# An antibody Fv against a GDSL-like lipase/acylhydrolase

The binder covered a largely hydrophobic face of a helix, the polar loop that follows it, and parts of the neighbouring strands and chain ends. This surface belongs to a GDSL-like lipase/acylhydrolase family protein from Bacillota, of which the sequence may be a single domain. All structures and binding effects described here were computed, and none was measured.

Target: MMQLRTKTIVCFGDSNTWGYDAKTELRFDDQTRWTGLLATYLDSSYRVVEEGLSGRTSVCEDPLFEGLSGLSYLHPCLMSHSPLDLVIIMLGTNDTKARFGLTSYNIAQGIVRLAKKARGTVSGIGGRSPEVLVIAPPPIGEKYTKLQ

Starting Fv: VH: DVQLQESGPSLVKPSQTLSLTCSVTGDSFTRRNWSWIRKFPGNRLEYMGYVDYKGNTGYNPSLKSRISITRDTSKNQYYLDLNSVTTEDTATYYCANRRGDYWGQGTLVTVSA VL: DIVLTQSPATLSVTPGNSVSLSCRASQSGGPFLHWYQQKSHESPRLLIKFIALLQSGIPSRFSGSGSGTDFTLSINSVETEDFGMYFCQQETAQGATFGGGTKLEIK

Binder residues carry H: or L: for the heavy or light chain, and target residues have no prefix. Numbering is sequential along each chain. The light chain initially lay against the helix bearing Trp34, Leu37, Leu38 and Tyr41, while the heavy chain met Tyr41, the loop around Asp43 and Ser44, and Leu4. Each round was compared with the parent, meaning the best design up to that point.

## Round 1: L:Glu91Ile

L:Glu91, in CDR-L3, rested against Tyr41. Predicted binding was improved with isoleucine, and this variant became the parent. The new side chain touched the same tyrosine, so the gain probably came from presenting hydrocarbon to the ring instead of a carboxylate that is costly to desolvate.

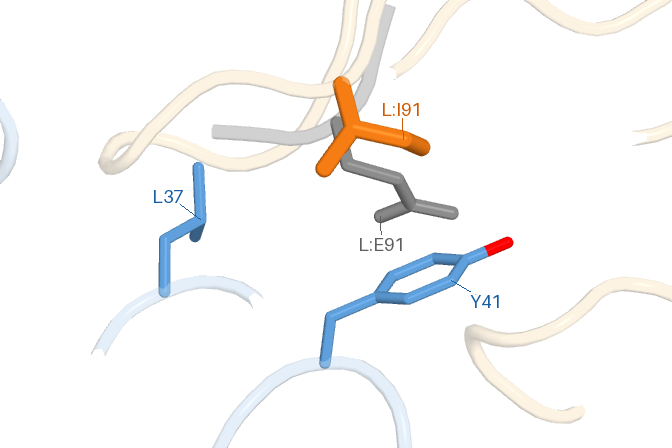
L:Glu91Ile with Leu37 and Tyr41, showing the old side chain in gray, the new one in orange and target residues in blue. Here and below, any dashes link polar atoms that lie close in one sampled model; only those that persist from model to model count as bonds in the text.

## Round 2: H:Arg32Ala + L:Gln94Gly

H:Arg32, in CDR-H1, only grazed Asp43, and L:Gln94, in CDR-L3, was similarly marginal at Gln148. Shortening both was predicted to be neutral, so the parent was kept. Alanine still brushed Asp43, while glycine had no persistent contact. Apparently neither long side chain had contributed much.

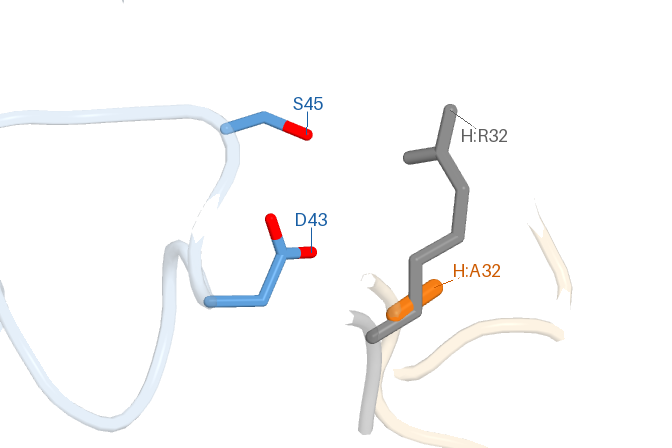
H:Arg32Ala near Asp43 and Ser45.

## Round 3: H:Arg31Gln + H:Arg32Leu

H:Arg31 hydrogen-bonded to the Leu4 backbone and used its own main chain to bond with Ser44, while H:Arg32 skimmed Asp43. The double mutant outperformed the parent in silico and replaced it.

Glutamine kept the Ser44 bonds, though the bond to Leu4 was absent in this model, and leucine now packed against Leu4. That nonpolar contact is a plausible source of the gain, but the mutations were not tested separately.

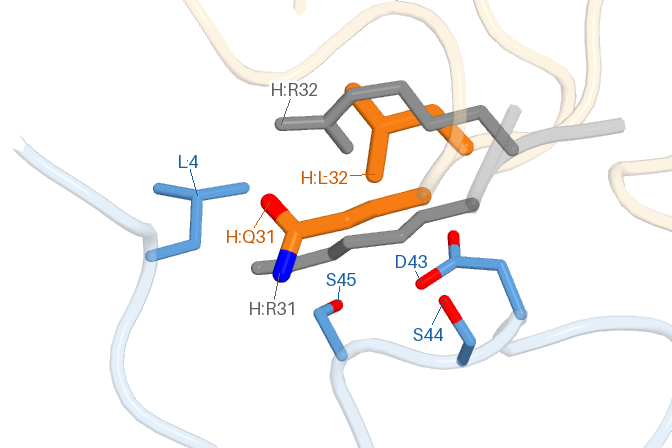
H:Arg31Gln + H:Arg32Leu with Leu4, Asp43, Ser44 and Ser45.

## Round 4: H:Asn33Arg + L:Ile91Pro

H:Asn33, in CDR-H1, hydrogen-bonded to the backbone of Thr40 and Tyr41 and lay against Asp43. L:Ile91 contacted Tyr41. Predicted affinity decreased sharply, and the pair was discarded.

The variant could not be placed on the target with confidence, leaving no contacts to interpret. Arginine may have been too long for a site so close to the target's main chain, but this round could not separate its effect from the proline's.

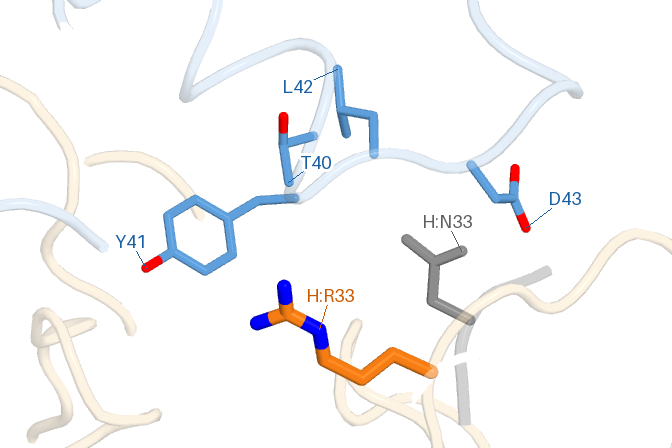
H:Asn33Arg with Thr40, Tyr41, Leu42 and Asp43.

## Round 5: H:Asp27Ile + L:Pro31Leu

H:Asp27, in CDR-H1, touched Met1, and L:Pro31, in CDR-L1, sat on Trp34 and Ile135. Together the mutations were predicted to be beneficial, and both were carried forward.

Isoleucine contacted Met2 and Leu4, while the adjacent H:Ser28 gained a main-chain bond with Met2 and both hydrogen-bonded to and packed against Gln3. Leucine kept the proline's partners, although L:Phe32 lost Trp34. Better coverage of the N-terminus or a fuller fit against Trp34 and Ile135 could each explain the result.

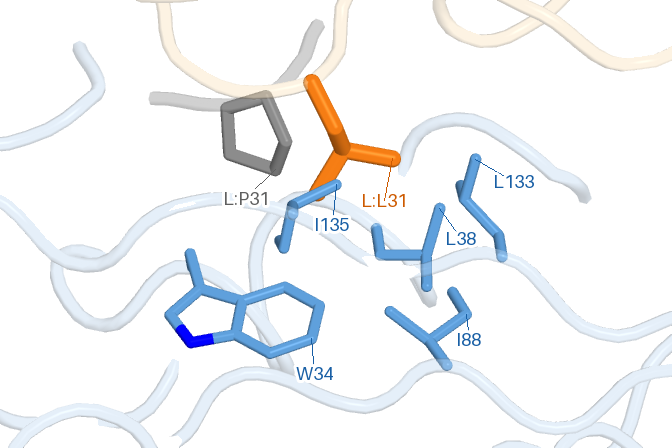
L:Pro31Leu with Trp34, Leu38, Ile88, Leu133 and Ile135.

## Round 6: H:Arg99Lys + L:Phe50Ile

H:Arg99, in CDR-H3, lay along Tyr41, Leu42 and Tyr46, formed a salt bridge with Asp43, and hydrogen-bonded to Ser45 and the Leu42 backbone. L:Phe50, in CDR-L2, covered Leu38, Tyr41 and Leu42. Predicted binding was reduced, so the parent stood.

Lysine retained the packing but none of those polar interactions, and isoleucine left the helix to touch only Leu133. Losing the aromatic cover may have been costly, as may an unpaired charge among nonpolar side chains.

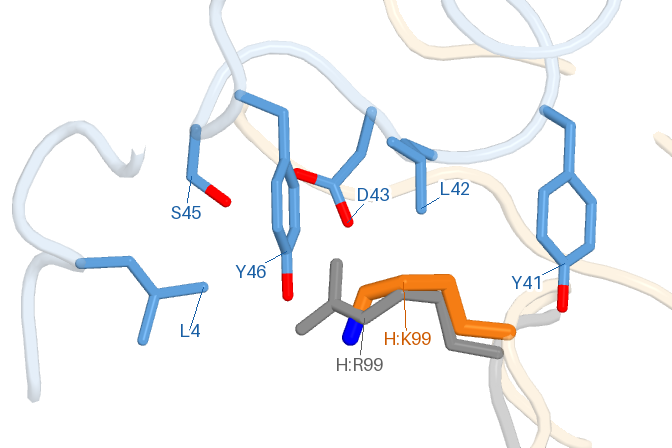
H:Arg99Lys with Leu4, Tyr41, Leu42, Asp43, Ser45 and Tyr46.

## Round 7: H:Arg99Leu

Here H:Arg99, with its packing and its polar links to Leu42, Asp43 and Ser45, was changed alone. Predicted affinity increased, making this the new parent.

Leucine contacted Tyr41, Leu42 and Tyr46 without the salt bridge or hydrogen bonds. Nearby, H:Leu32 gained Asp43, H:Asn33 exchanged its Thr40 backbone bond for one to Leu42, and H:Ser28 lost Gln3. The site thus seemed mainly hydrophobic, with arginine's polar interactions perhaps failing to repay the cost of burying its charge.

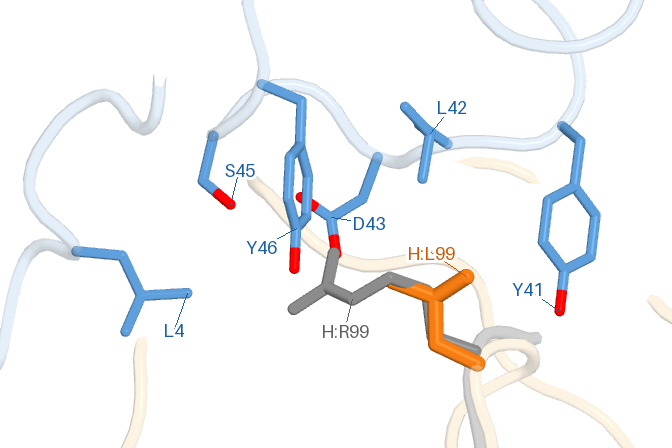
H:Arg99Leu with Leu4, Tyr41, Leu42, Asp43, Ser45 and Tyr46.

## Round 8: H:Thr30Asp

H:Thr30, in CDR-H1, made only glancing contact with Ser44. Aspartate left predicted binding unchanged and was not retained. It found no stable partner, consistent with a position facing solvent.

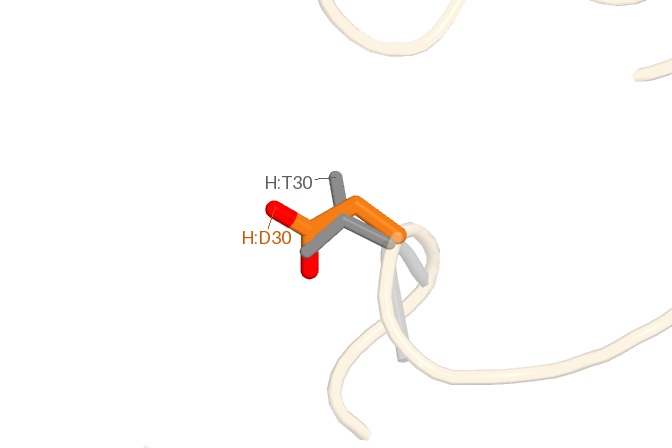
H:Thr30Asp, with no target residue near enough to be drawn.

## Round 9: H:Arg98Leu

H:Arg98, in CDR-H3, packed against Tyr41. Its replacement was predicted to be strongly deleterious and was rejected.

Leucine still touched Tyr41, and the only other difference was the loss of H:Asn33's bond to that residue's backbone. These contacts hardly explain so large an effect. Arginine may have supplied a cation–π interaction or supported the loop's shape.

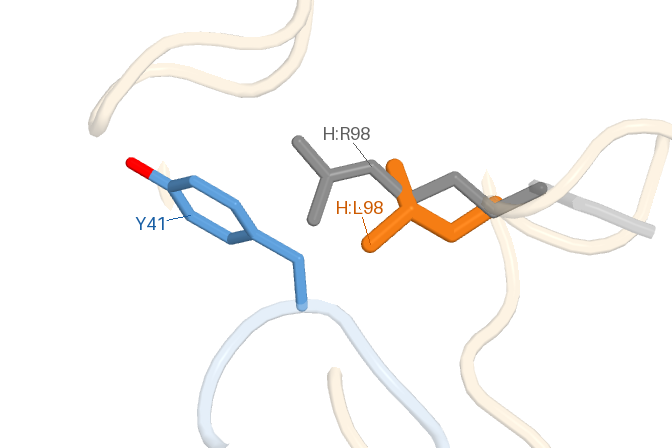
H:Arg98Leu beside Tyr41.

## Round 10: H:Leu32Lys + L:Ala93Asn

H:Leu32 contacted Leu4 and Asp43, and L:Ala93, in CDR-L3, sat against Gln148. This variant underperformed in silico and was set aside.

Lysine formed a salt bridge with Asp43 but gave up Leu4, and H:Gln31 lost the Leu4 backbone bond it made in the parent. Asparagine left Gln148 and merely brushed Leu37. The new ion pair apparently did not offset these losses, though either mutation could have been responsible.

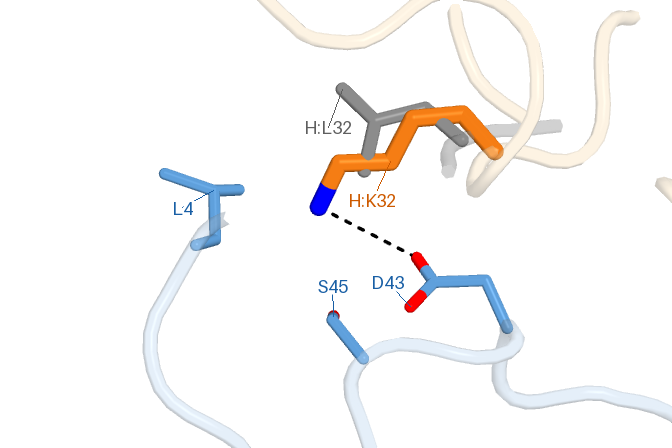
H:Leu32Lys with Leu4, Asp43 and Ser45.

## Round 11: H:Ile27Thr

In the parent, H:Ile27 rested on Leu4. Threonine was predicted to be neutral, and isoleucine stayed. The smaller residue only skimmed Met2 and Leu4, while H:Ser28 gained a hydrogen bond to the Met2 backbone. Either that bond compensated, or packing at this position mattered little.

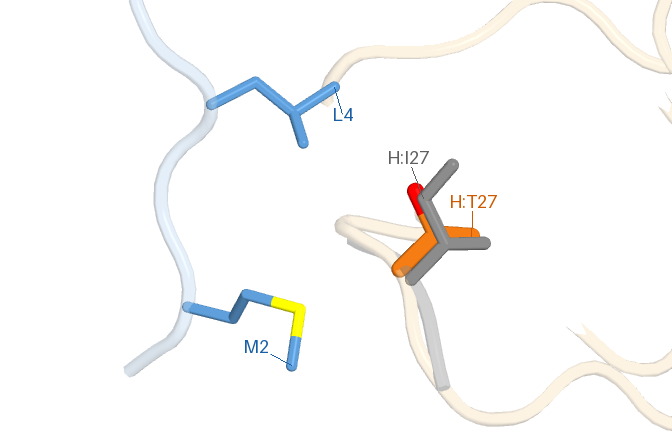
H:Ile27Thr with Met2 and Leu4.

## Round 12: H:Gln31Asn + L:Phe32Met

H:Gln31 packed against Gln3 and Leu4 and bonded to the Leu4 backbone and to Ser44. L:Phe32, in CDR-L1, spanned Leu37, Leu38, Tyr41 and Leu147. Predicted affinity decreased, and neither mutation was kept.

Asparagine added a hydrogen bond to Ser44, and H:Gly26 gained one to the Met2 backbone, but the Gln3 contact and Leu4 bond disappeared. Methionine held the helix but missed Leu147. Poorer coverage at either site could account for the decline.

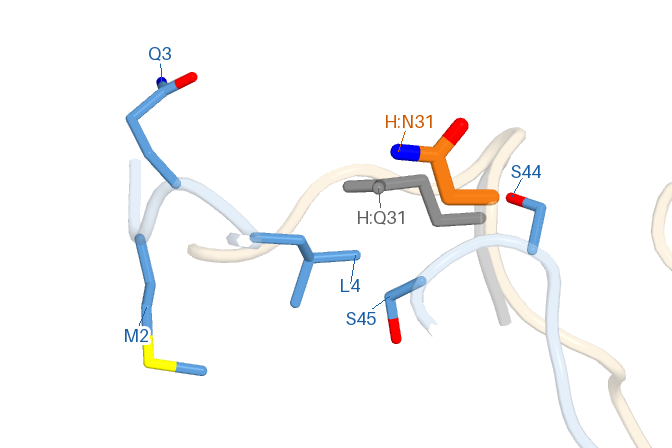
H:Gln31Asn with Met2, Gln3, Leu4, Ser44 and Ser45.

## Round 13: H:Gly26Thr

H:Gly26, in CDR-H1, lay just within reach of Met2. Predicted binding was unchanged with threonine, so the parent remained. The added side chain made no lasting contact, suggesting that the position was peripheral.

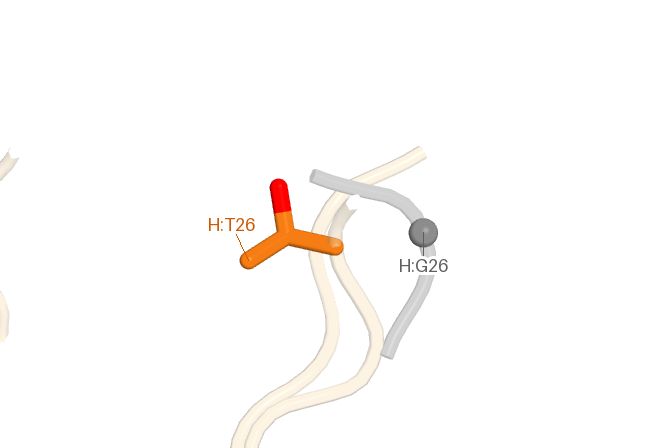
H:Gly26Thr, with no target residue within drawing range.

## Round 14: H:Asn33Asp + H:Arg98Trp

H:Asn33 bonded to the backbone of Tyr41 and Leu42 beside Asp43, and H:Arg98 lay on Tyr41. Predicted binding was greatly reduced, and the variant was dropped.

No reliable binding mode emerged. Aspartate cannot donate hydrogen bonds as asparagine does and might be repelled by Asp43. However, replacing H:Arg98 alone had already been very costly, so the tryptophan might have been sufficient.

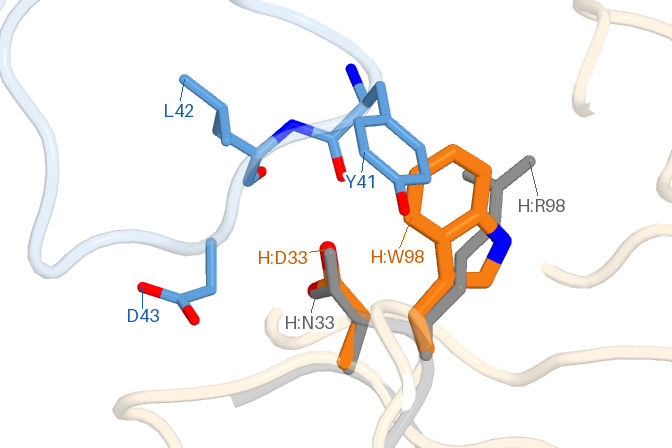
H:Asn33Asp + H:Arg98Trp laid onto the parent's pose, with Tyr41, Leu42 and Asp43.

## Round 15: H:Tyr53Asn + H:Leu99Met

H:Tyr53, in CDR-H2, leaned on Asp43 and Ser44, while H:Leu99 contacted Tyr41, Leu42 and Tyr46. The pair performed about as well as the parent in silico and was not adopted.

Asparagine only grazed Ser44, whereas methionine kept leucine's partners and added Asp43, fitting a nonpolar preference there. H:Asn33 lost its backbone bonds and its Asp43 contact, so those interactions did not appear indispensable.

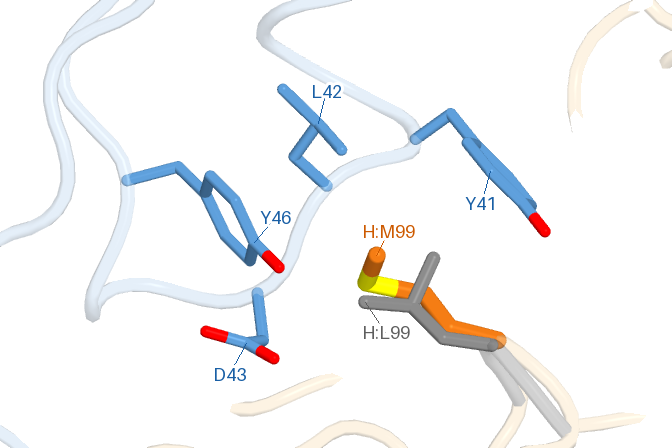
H:Leu99Met with Tyr41, Leu42, Asp43 and Tyr46.

## Round 16: L:Ile91Pro + L:Thr92Asn

L:Ile91 packed against Tyr41, and its neighbour L:Thr92 lightly touched Leu147. The combination was predicted to be neutral, leaving the parent in place.

Both contacts persisted, with proline offering another nonpolar surface to Tyr41. Its tolerance here points to H:Asn33Arg as the likelier cause in round 4, although the backgrounds differed.

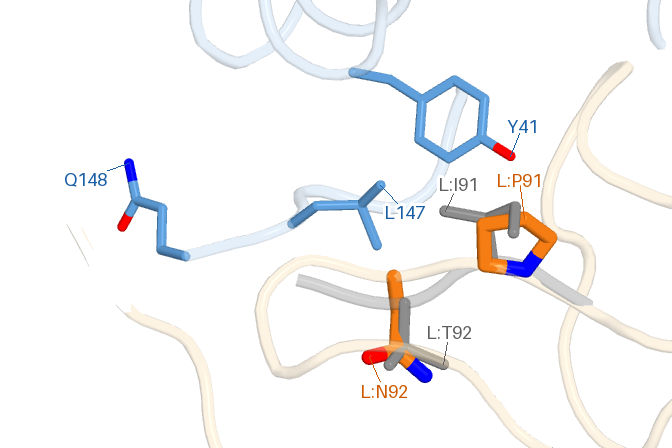
L:Ile91Pro + L:Thr92Asn with Tyr41, Leu147 and Gln148.

## Round 17: L:Ser28Arg + L:Leu31Gln

In CDR-L1, L:Ser28 had no regular partner, and L:Leu31 sat on Trp34 and Ile135. The mutant underperformed in silico and was not carried forward.

Arginine reached Pro139, but glutamine kept only Ile135, and L:Phe32 lost Tyr41. A polar amide probably suited this hydrophobic patch poorly, though an effect of the arginine cannot be excluded.

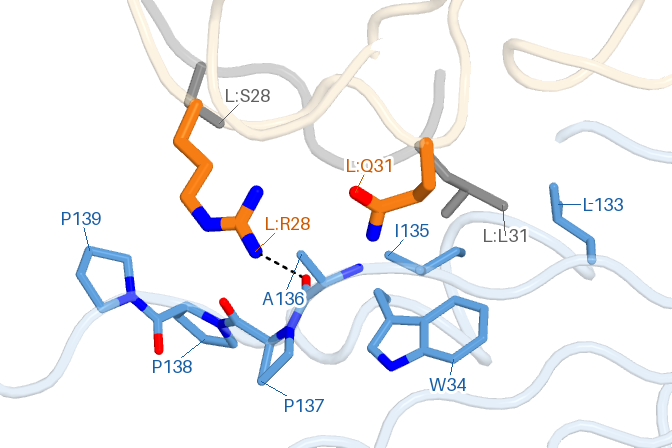
L:Ser28Arg + L:Leu31Gln with Trp34, Leu133, Ile135 and Ala136 to Pro139.

## The resulting design

The best design came from round 7 and carried H:Asp27Ile + H:Arg31Gln + H:Arg32Leu + H:Arg99Leu + L:Pro31Leu + L:Glu91Ile. Its predicted binding was greatly improved over the start, and its interface was modelled with confidence.

Final Fv: VH: DVQLQESGPSLVKPSQTLSLTCSVTGISFTQLNWSWIRKFPGNRLEYMGYVDYKGNTGYNPSLKSRISITRDTSKNQYYLDLNSVTTEDTATYYCANRLGDYWGQGTLVTVSA VL: DIVLTQSPATLSVTPGNSVSLSCRASQSGGLFLHWYQQKSHESPRLLIKFIALLQSGIPSRFSGSGSGTDFTLSINSVETEDFGMYFCQQITAQGATFGGGTKLEIK

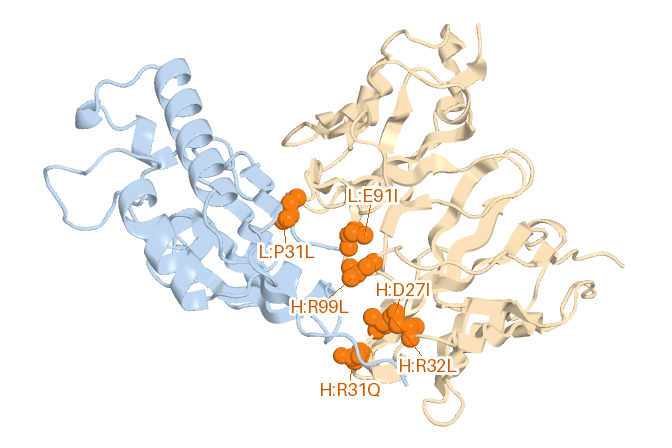
The final complex, with the target in pale blue, the binder in pale orange and side chains that differ from the start as orange spheres.

## What this target wants from a binder

The predictions favored a mostly nonpolar enclosure of Tyr41 and its helix. That meant isoleucine or proline at L:91 and leucine or methionine at H:99, with the second option in each case tested only in a pair. L:His34 hydrogen-bonded to the tyrosine and was never varied. The exception to the nonpolar trend was H:Arg98, whose replacement by leucine greatly reduced predicted binding.

On the flanks, the models preferred leucine at L:31 against Trp34 and Ile135, and H:Gln31 with H:Leu32 around Leu4 and the Asp43–Ser44 loop. They also supported keeping the aromatic L:Phe32 and L:Phe50 and the small, neutral H:Asn33, although all this evidence came from paired mutations.

The predictions argued against charge at H:33, a polar side chain at L:31, and trading hydrophobic contact for a salt bridge to Asp43. The substitutions tried at the peripheral positions H:26, H:30, L:92 and L:94 offered no computed gain.